# Side-chain changes in a nanobody against a Streptomyces RelE/ParE toxin

The starting design was a 126-residue nanobody modelled against a Streptomyces type II toxin-antitoxin toxin of the RelE/ParE family, using its CDR2 and CDR3 loops. All structures and binding outcomes here are computational predictions, not measurements.

Target sequence: MYKLRYSPPVEAVWDSLPDQARDEFTRAIAAACDDPWKHTKPRGEDPRDVRRILHLQHTVAGLLIMEAATFGRIYVDSLDYLS

Starting nanobody: EVQLVESGGGLVQAGDSLRLSCTASGRTVSRSTTAWFRQAPGKEREFVSVILHKLGLKDYADSVRGRFSISADSAKNTVYLQMNSLKPEDTAVYYCAVDSGESMTFSPDESDYAHWGQGTQVTVSS

Folding the sequences together gives this model.
């Protein structure tokens, strides 16, 4: 399991999302916490890029993967509503 | 100040169920991350389960996945750990813990938790 953290701007966007967008994002982020390399796409062409994109039907999120000896981390640094 | 009180521990037989409760004061569980840890005699404290209520996220240690379930009751400001199909290996003091409130975290790492309860003993005999 990876640790999840997110920025205050991301929390503010989350608080404003409709239920369908929230539910979709929650499922995807839970899957990313189990295996972020499998459940996100790299921002660029390098599959090993730690900067990830989570592009869903209702939202798009930017994530950072940070590996560590005991627990890796996922930091959600942006979240945008697509409608 | 933040206080956590665990309850519901006891002596049971293998295969039995127990429900632990963690009631908070000075902190709202619906805006917090709450976790359960356990420590058996002579062993290191280990992660059991975590809930981040705001996002509806839950996770479990592999050793309890499928047998234990975590939930929250916002009206009672209480987090529950339902423990089914208990085994002698589950014998431990169970602690609940809550984050500091300064960062939004969802974590199996005990160092991310600022406030801890006194613990409740669970003993499972064969």
């Amino acid at each position: 399991m990876y640790k999840l953290r997110y920025s205050p701007p991301v929390e503010a966007v989350w608080d404003s999302l409709p239920d369908q967008a929230r539910d979709e994002f929650t499922r995807a982020i839970a899957a990313a916490c189990d295996d972020p390399w499998k459940h996100t796409k790299p921002r660029g062409e390098d599959p090993r890029d730690v900067r990830r994109i989570l592009h869903l039907q209702h939202t798009v999120a930017g994530l950072l993967i940070m590996e560590a000896a005991t627990f890796g981390r996922i930091y959600v640094d942006s979240l945008d509503y697509l409608s | 100040e933040v206080q956590l009180v665990e309850s519901g521990g006891g002596l049971v037989q293998a295969g039995d169920s127990l429900r632990l409760s963690c009631t908070a004061s000075g902190r709202t569980v619906s805006r917090s991350t709450t976790a359960w840890f356990r420590q058996a005699p002579g062993k290191e404290r280990e992660f059991v389960s975590v809930i981040l209520h705001k996002l509806g996220l839950k996770d479990y240690a592999d050793s309890v996945r499928g047998r234990f379930s975590i939930s929250a009751d916002s009206a009672k400001n209480t987090v529950y750990l339902q423990m089914n199909s208990l085994k002698p290996e589950d014998t431990a003091v169970y602690y609940c813990a809550v984050d500091s409130g300064e960062s939004m975290t969802f974590s199996p790492d005990e160092s991310d938790y600022a406030h801890w309860g006194q613990g409740t003993q669970v003993t499972v005999s064969s």

Numbering runs sequentially along each chain, not by an antibody scheme. CDR3 lay along the target's N-terminal strand, where binder F106 paired its backbone with target L4 and binder D109 and D112 formed salt bridges with target K3. CDR2 reached the neighboring helices, including target E11, W14, D15 and T26. Each trial changed one binder residue in the template, the best design so far, and was compared with it.

## Trial 1: M104R

M104R raised predicted affinity sharply and became the template. In CDR3, methionine had packed only against target Y6. Arginine also reached target P8 and E11 and hydrogen-bonded to the Y6 backbone, including a main-chain pairing, while binder L52 gained contact with Y6. A long side chain with a polar, positive tip probably suits this spot between the strand and an acidic helix.

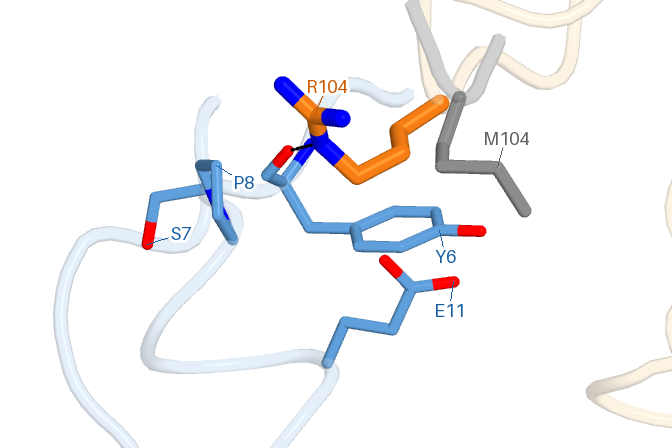
M104R beside target Y6, P8 and E11, with the old side chain gray, the new one orange and target residues blue. Throughout, dashed lines are the polar contacts of just the one model drawn; the discussion ignores those that don't recur across predictions.

## Trial 2: S107D

The calculation strongly disfavored S107D. This CDR3 serine had only grazed target M1 and K3, and the aspartate variant could not be placed reliably. Despite the nearby lysine, the position may accommodate a carboxylate poorly.

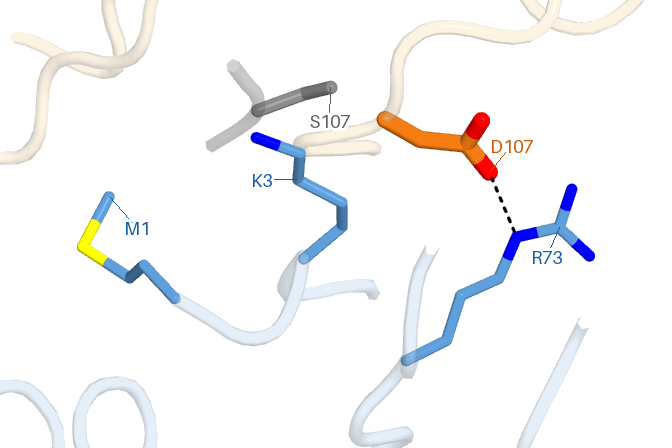
S107D with target M1, K3 and R73.

## Trial 3: K54N

K54N left predicted affinity about level and was not kept. The CDR2 lysine had formed salt bridges with target E11 and D15 and rested on W14, whereas asparagine merely brushed target R22. A new salt bridge between binder R65 and target D34 may have compensated, or the lysine's exposed charge pairs may have contributed little.

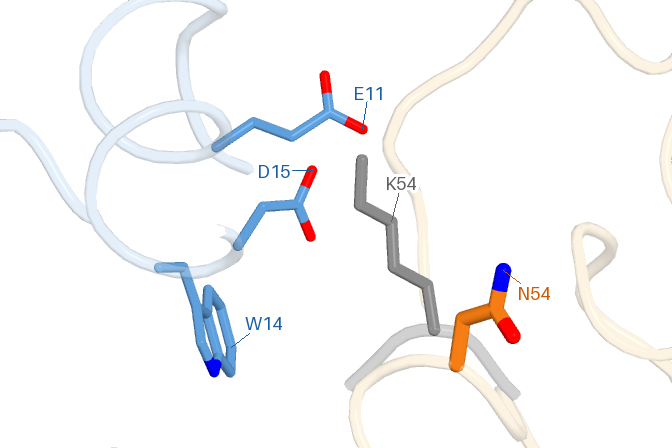
K54N with target E11, W14 and D15.

## Trial 4: D112G

With D112G, the nanobody was far less likely to bind, by the model. The CDR3 aspartate had paired with target K3, and no dependable complex emerged with glycine. Both the lost charge and added loop flexibility could have contributed.

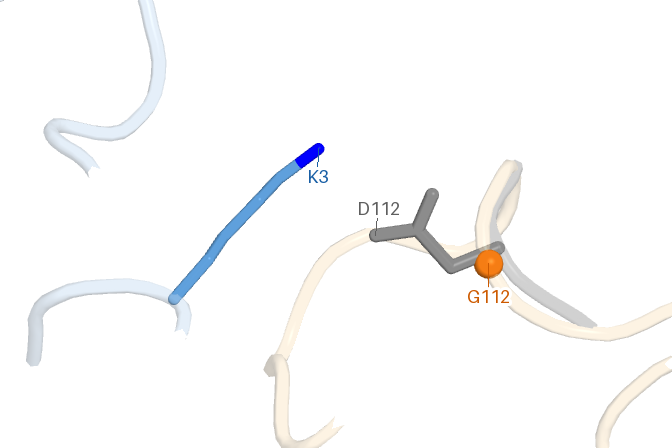
D112G laid onto the template's pose, near target K3.

## Trial 5: P108I

Predicted affinity fell steeply with P108I. Proline had packed against target M1 and F71, and the variant's placement was uncertain. Since isoleucine is also hydrophobic, the proline ring's compact shape or its restraint of CDR3 probably mattered.

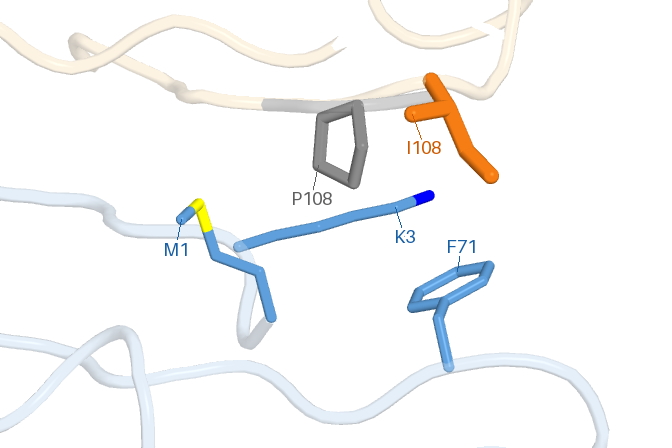
P108I with target M1, K3 and F71.

## Trial 6: V50A

V50A gave a much better predicted binder and was carried forward with R104. Valine, in CDR2, had touched target M1, while alanine made no lasting target contact. Binder R65 gained a salt bridge with target D34, but three binder contacts disappeared: L52 with target Y6, K54 with D15, and L57 with I29. The smaller side chain may have let the surfaces settle differently, though these contacts do not readily explain so large a gain.

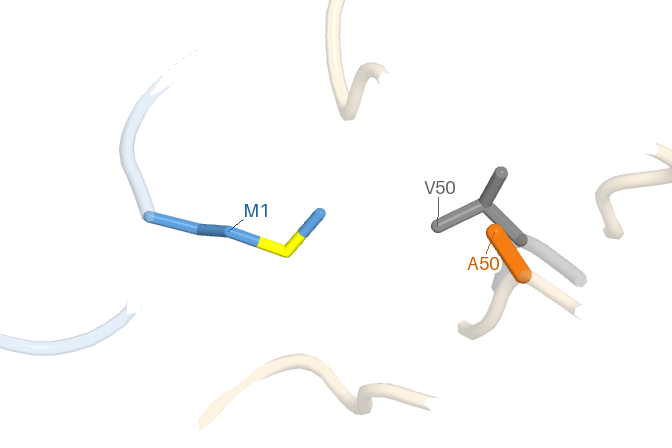
V50A beside target M1.

## Trial 7: F106Y

F106Y was predicted to impair binding severely. Phenylalanine, in CDR3, had packed on target M1 and L4 and paired with the L4 backbone. The tyrosine variant had no trustworthy pose, possibly because its hydroxyl was hard to accommodate in these nonpolar surroundings.

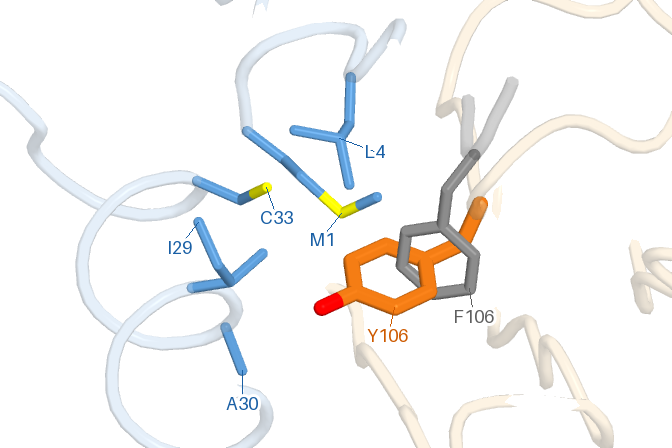
F106Y laid onto the template's pose, among target M1, L4, I29, A30 and C33.

## Trial 8: F106T

F106T also produced a much poorer predicted binder. The model could not settle on a complex. A short, polar threonine presumably could not replace the ring's packing against target M1 and L4.

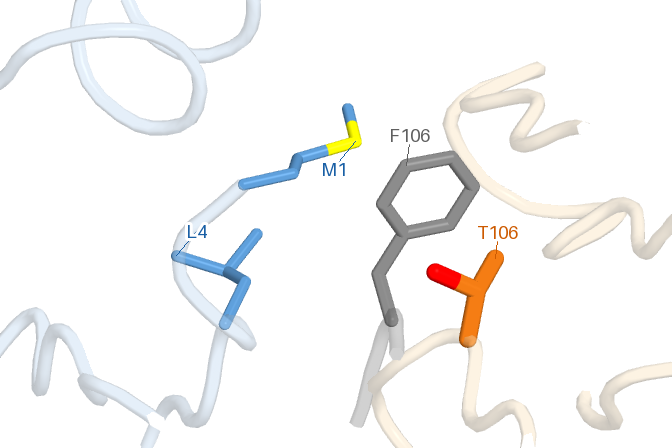
F106T with target M1 and L4.

## Trial 9: S103Y

S103Y lowered predicted affinity substantially. The CDR3 serine had made only slight contact with target R5, and tyrosine left the binding mode unresolved. Aromatic rings can stack on arginine, but there may have been too little room here.

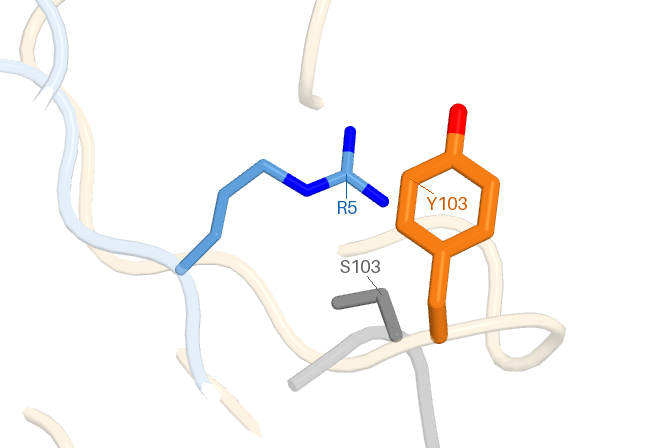
S103Y laid onto the template's pose, near target R5.

## Trial 10: S103W

S103W was heavily disfavored by the calculation. Again, serine's light touch on target R5 gave way to an uncertain pose. Together, the two aromatic variants suggested that bulk at this position disturbs the loop or its approach to the strand.

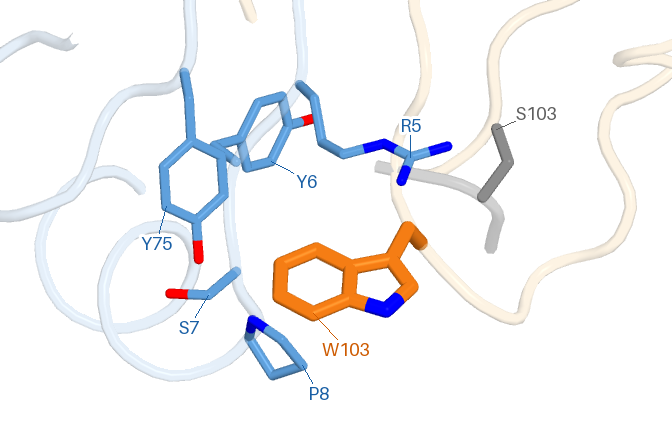
S103W with target R5, Y6, S7, P8 and Y75.

## Trial 11: R104F

The model rated R104F far less likely to bind. Arginine had paired with the target Y6 backbone and packed along Y6, P8 and E11, while phenylalanine gave no reliable arrangement. A rigid, nonpolar ring probably lacked the reach and polar tip suited to this site.

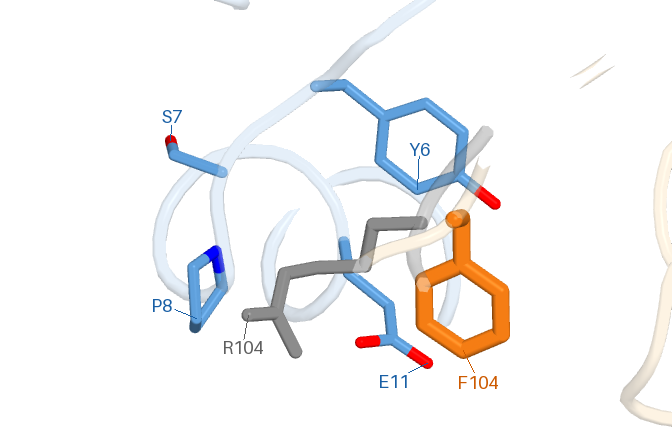
R104F with target Y6, S7, P8 and E11.

## Trial 12: L55Y

L55Y was predicted to improve binding and joined R104 and A50 in the template. In CDR2, leucine had packed on target Y6 and W14, with a backbone hydrogen bond to T26. Tyrosine kept these and added packing and a hydrogen bond with target D15. The L52, K54 and L57 contacts lost with V50A also returned. A ring with a hydroxyl appeared well matched to an aromatic patch bordered by an acid.

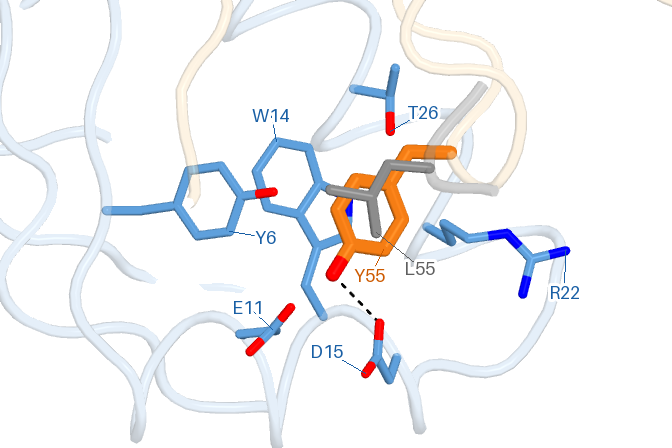
L55Y with target Y6, E11, W14, D15, R22 and T26.

## Trial 13: T105I

T105I made no clear difference to predicted binding and was not adopted. Both side chains packed against target R5. This CDR3 position seemed to accept either β-branched residue, with no need for threonine's hydroxyl.

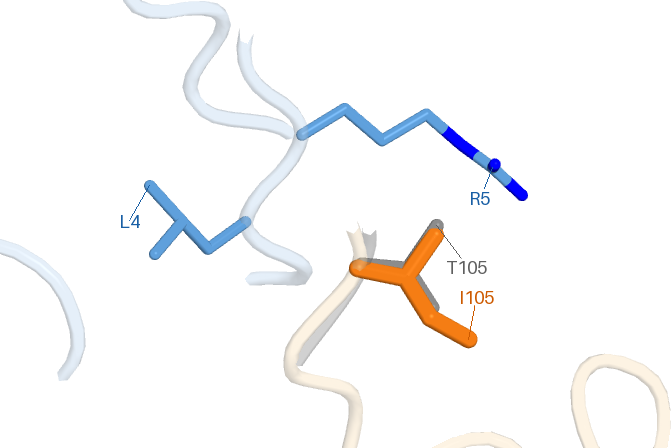
T105I with target L4 and R5.

## Trial 14: D112A

D112A caused a large fall in predicted affinity. It removed the carboxylate that paired with target K3, and no credible pose resulted. Alanine is less flexible than glycine, so loop flexibility alone was an unlikely explanation for the losses here.

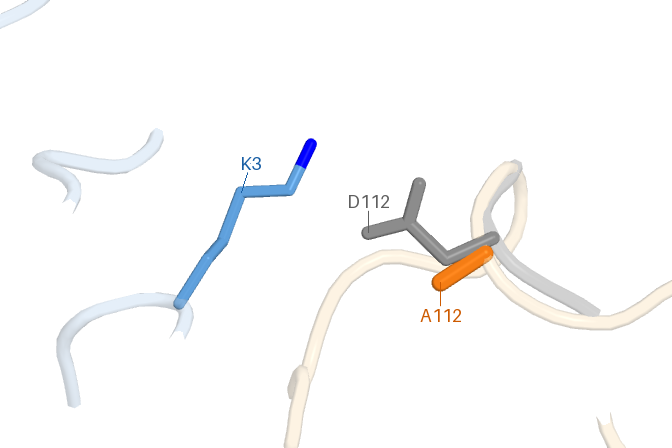
D112A laid onto the template's pose, near target K3.

## Trial 15: D59E

The calculation was essentially indifferent to D59E, and the template stood. Both acids, in CDR2, packed on target M1 and lay near the like charge of target D34. Binder F106 lost its M1 contact in the variant. Lengthening the side chain left any repulsion in place.

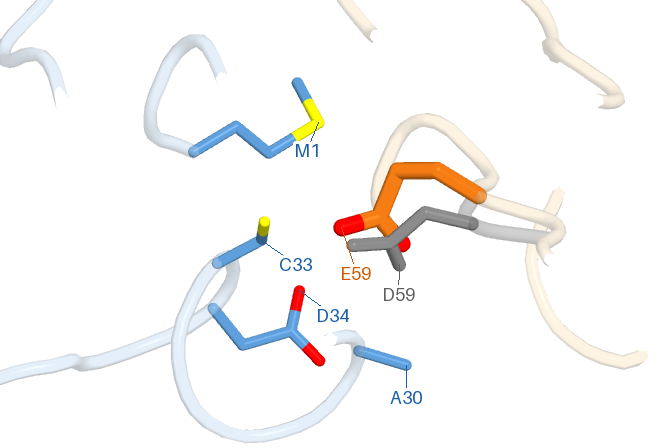
D59E with target M1, A30, C33 and D34.

## Trial 16: R104Y

R104Y was a far poorer predicted binder. Tyrosine still packed on target Y6 and P8 but lost arginine's E11 contact and hydrogen bonds to the Y6 backbone. Binder T105 also lost contact with target R5. Those interactions apparently outweighed any cost of holding arginine near the positive R5.

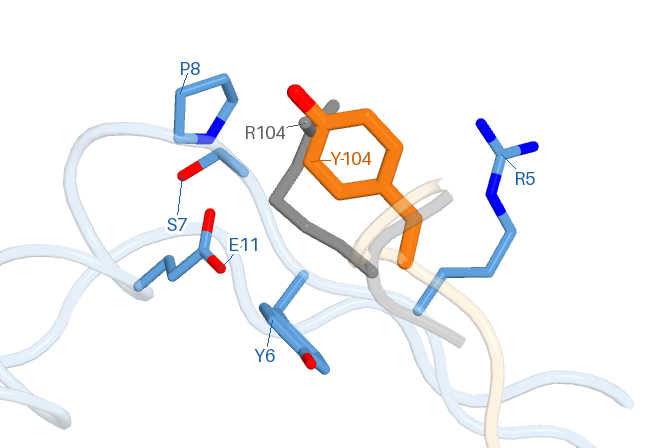
R104Y with target R5, Y6, S7, P8 and E11.

## Trial 17: D112S

Predicted affinity dropped sharply with D112S. Serine could not reproduce the salt bridge to target K3, and the complex was again poorly defined. Polarity alone seemed insufficient, pointing to a need for aspartate's negative charge.

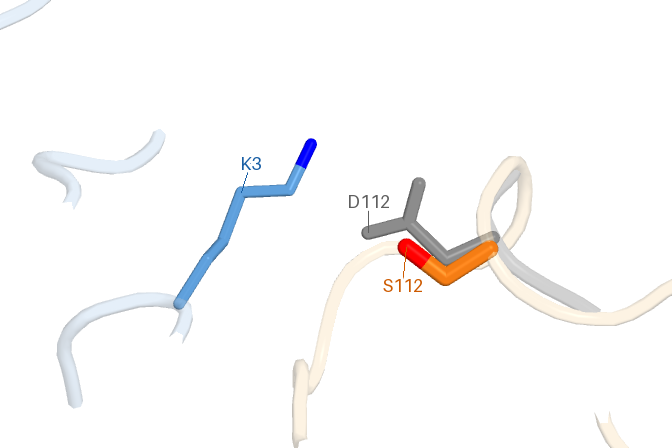
D112S laid onto the template's pose, near target K3.

## Trial 18: F106Y

On the template now carrying Y55, F106Y was predicted to impair binding, though less severely than before. Tyrosine retained the packing on target M1 and L4 and the L4 backbone bond, and binder L57 gained contact with target W14. The contacts did not explain the decline, but an unfavorable setting for the hydroxyl would fit both trials of this change.

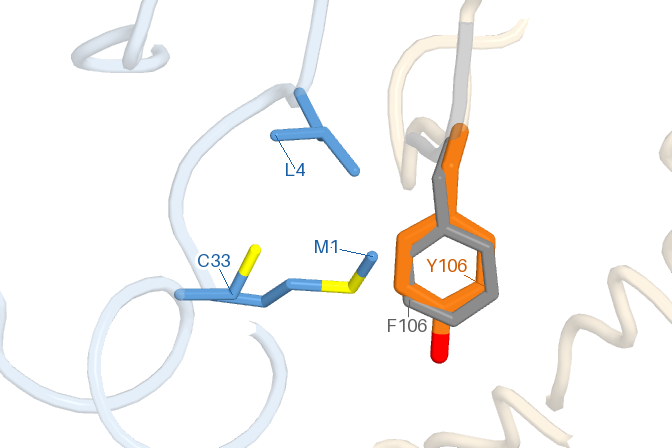
F106Y with target M1, L4 and C33.

## The final design

The best design combined M104R, V50A and L55Y. It was a far better predicted binder than the start, with a confidently modelled interface. Two binder framework residues also took part, F47 on target M1 and R65 paired with target D34.

Final nanobody: EVQLVESGGGLVQAGDSLRLSCTASGRTVSRSTTAWFRQAPGKEREFVSAILHKYGLKDYADSVRGRFSISADSAKNTVYLQMNSLKPEDTAVYYCAVDSGESRTFSPDESDYAHWGQGTQVTVSS

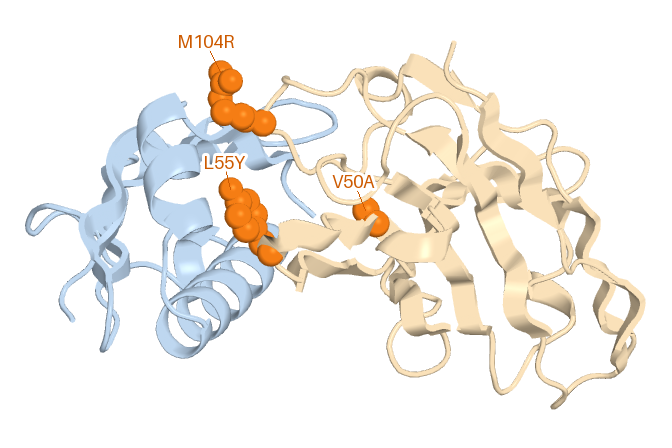
The final complex, with the target pale blue, the binder pale orange and side chains that differ from the start as orange spheres.

## What the target wants from a binder

The predictions favored a CDR3 that pairs its backbone with the target strand at L4 and Y6. Its preferred side chains were a long, positive arginine at binder position 104, a nonpolar phenylalanine at 106, proline at 108 against target M1 and F71, and aspartate at 112 facing target K3. In CDR2, they favored a small alanine at 50 and a tyrosine at 55 spanning target Y6, W14 and D15. Binder positions 54, 59 and 105 each tolerated the one alternative tried.

The calculation disfavored aromatic rings at binder positions 103 and 104, tyrosine or threonine at 106, aspartate at 107, isoleucine at 108, and small uncharged residues at 112. Even the lightly contacting serines at 103 and 107 were predicted to be poor sites for the larger side chains tried.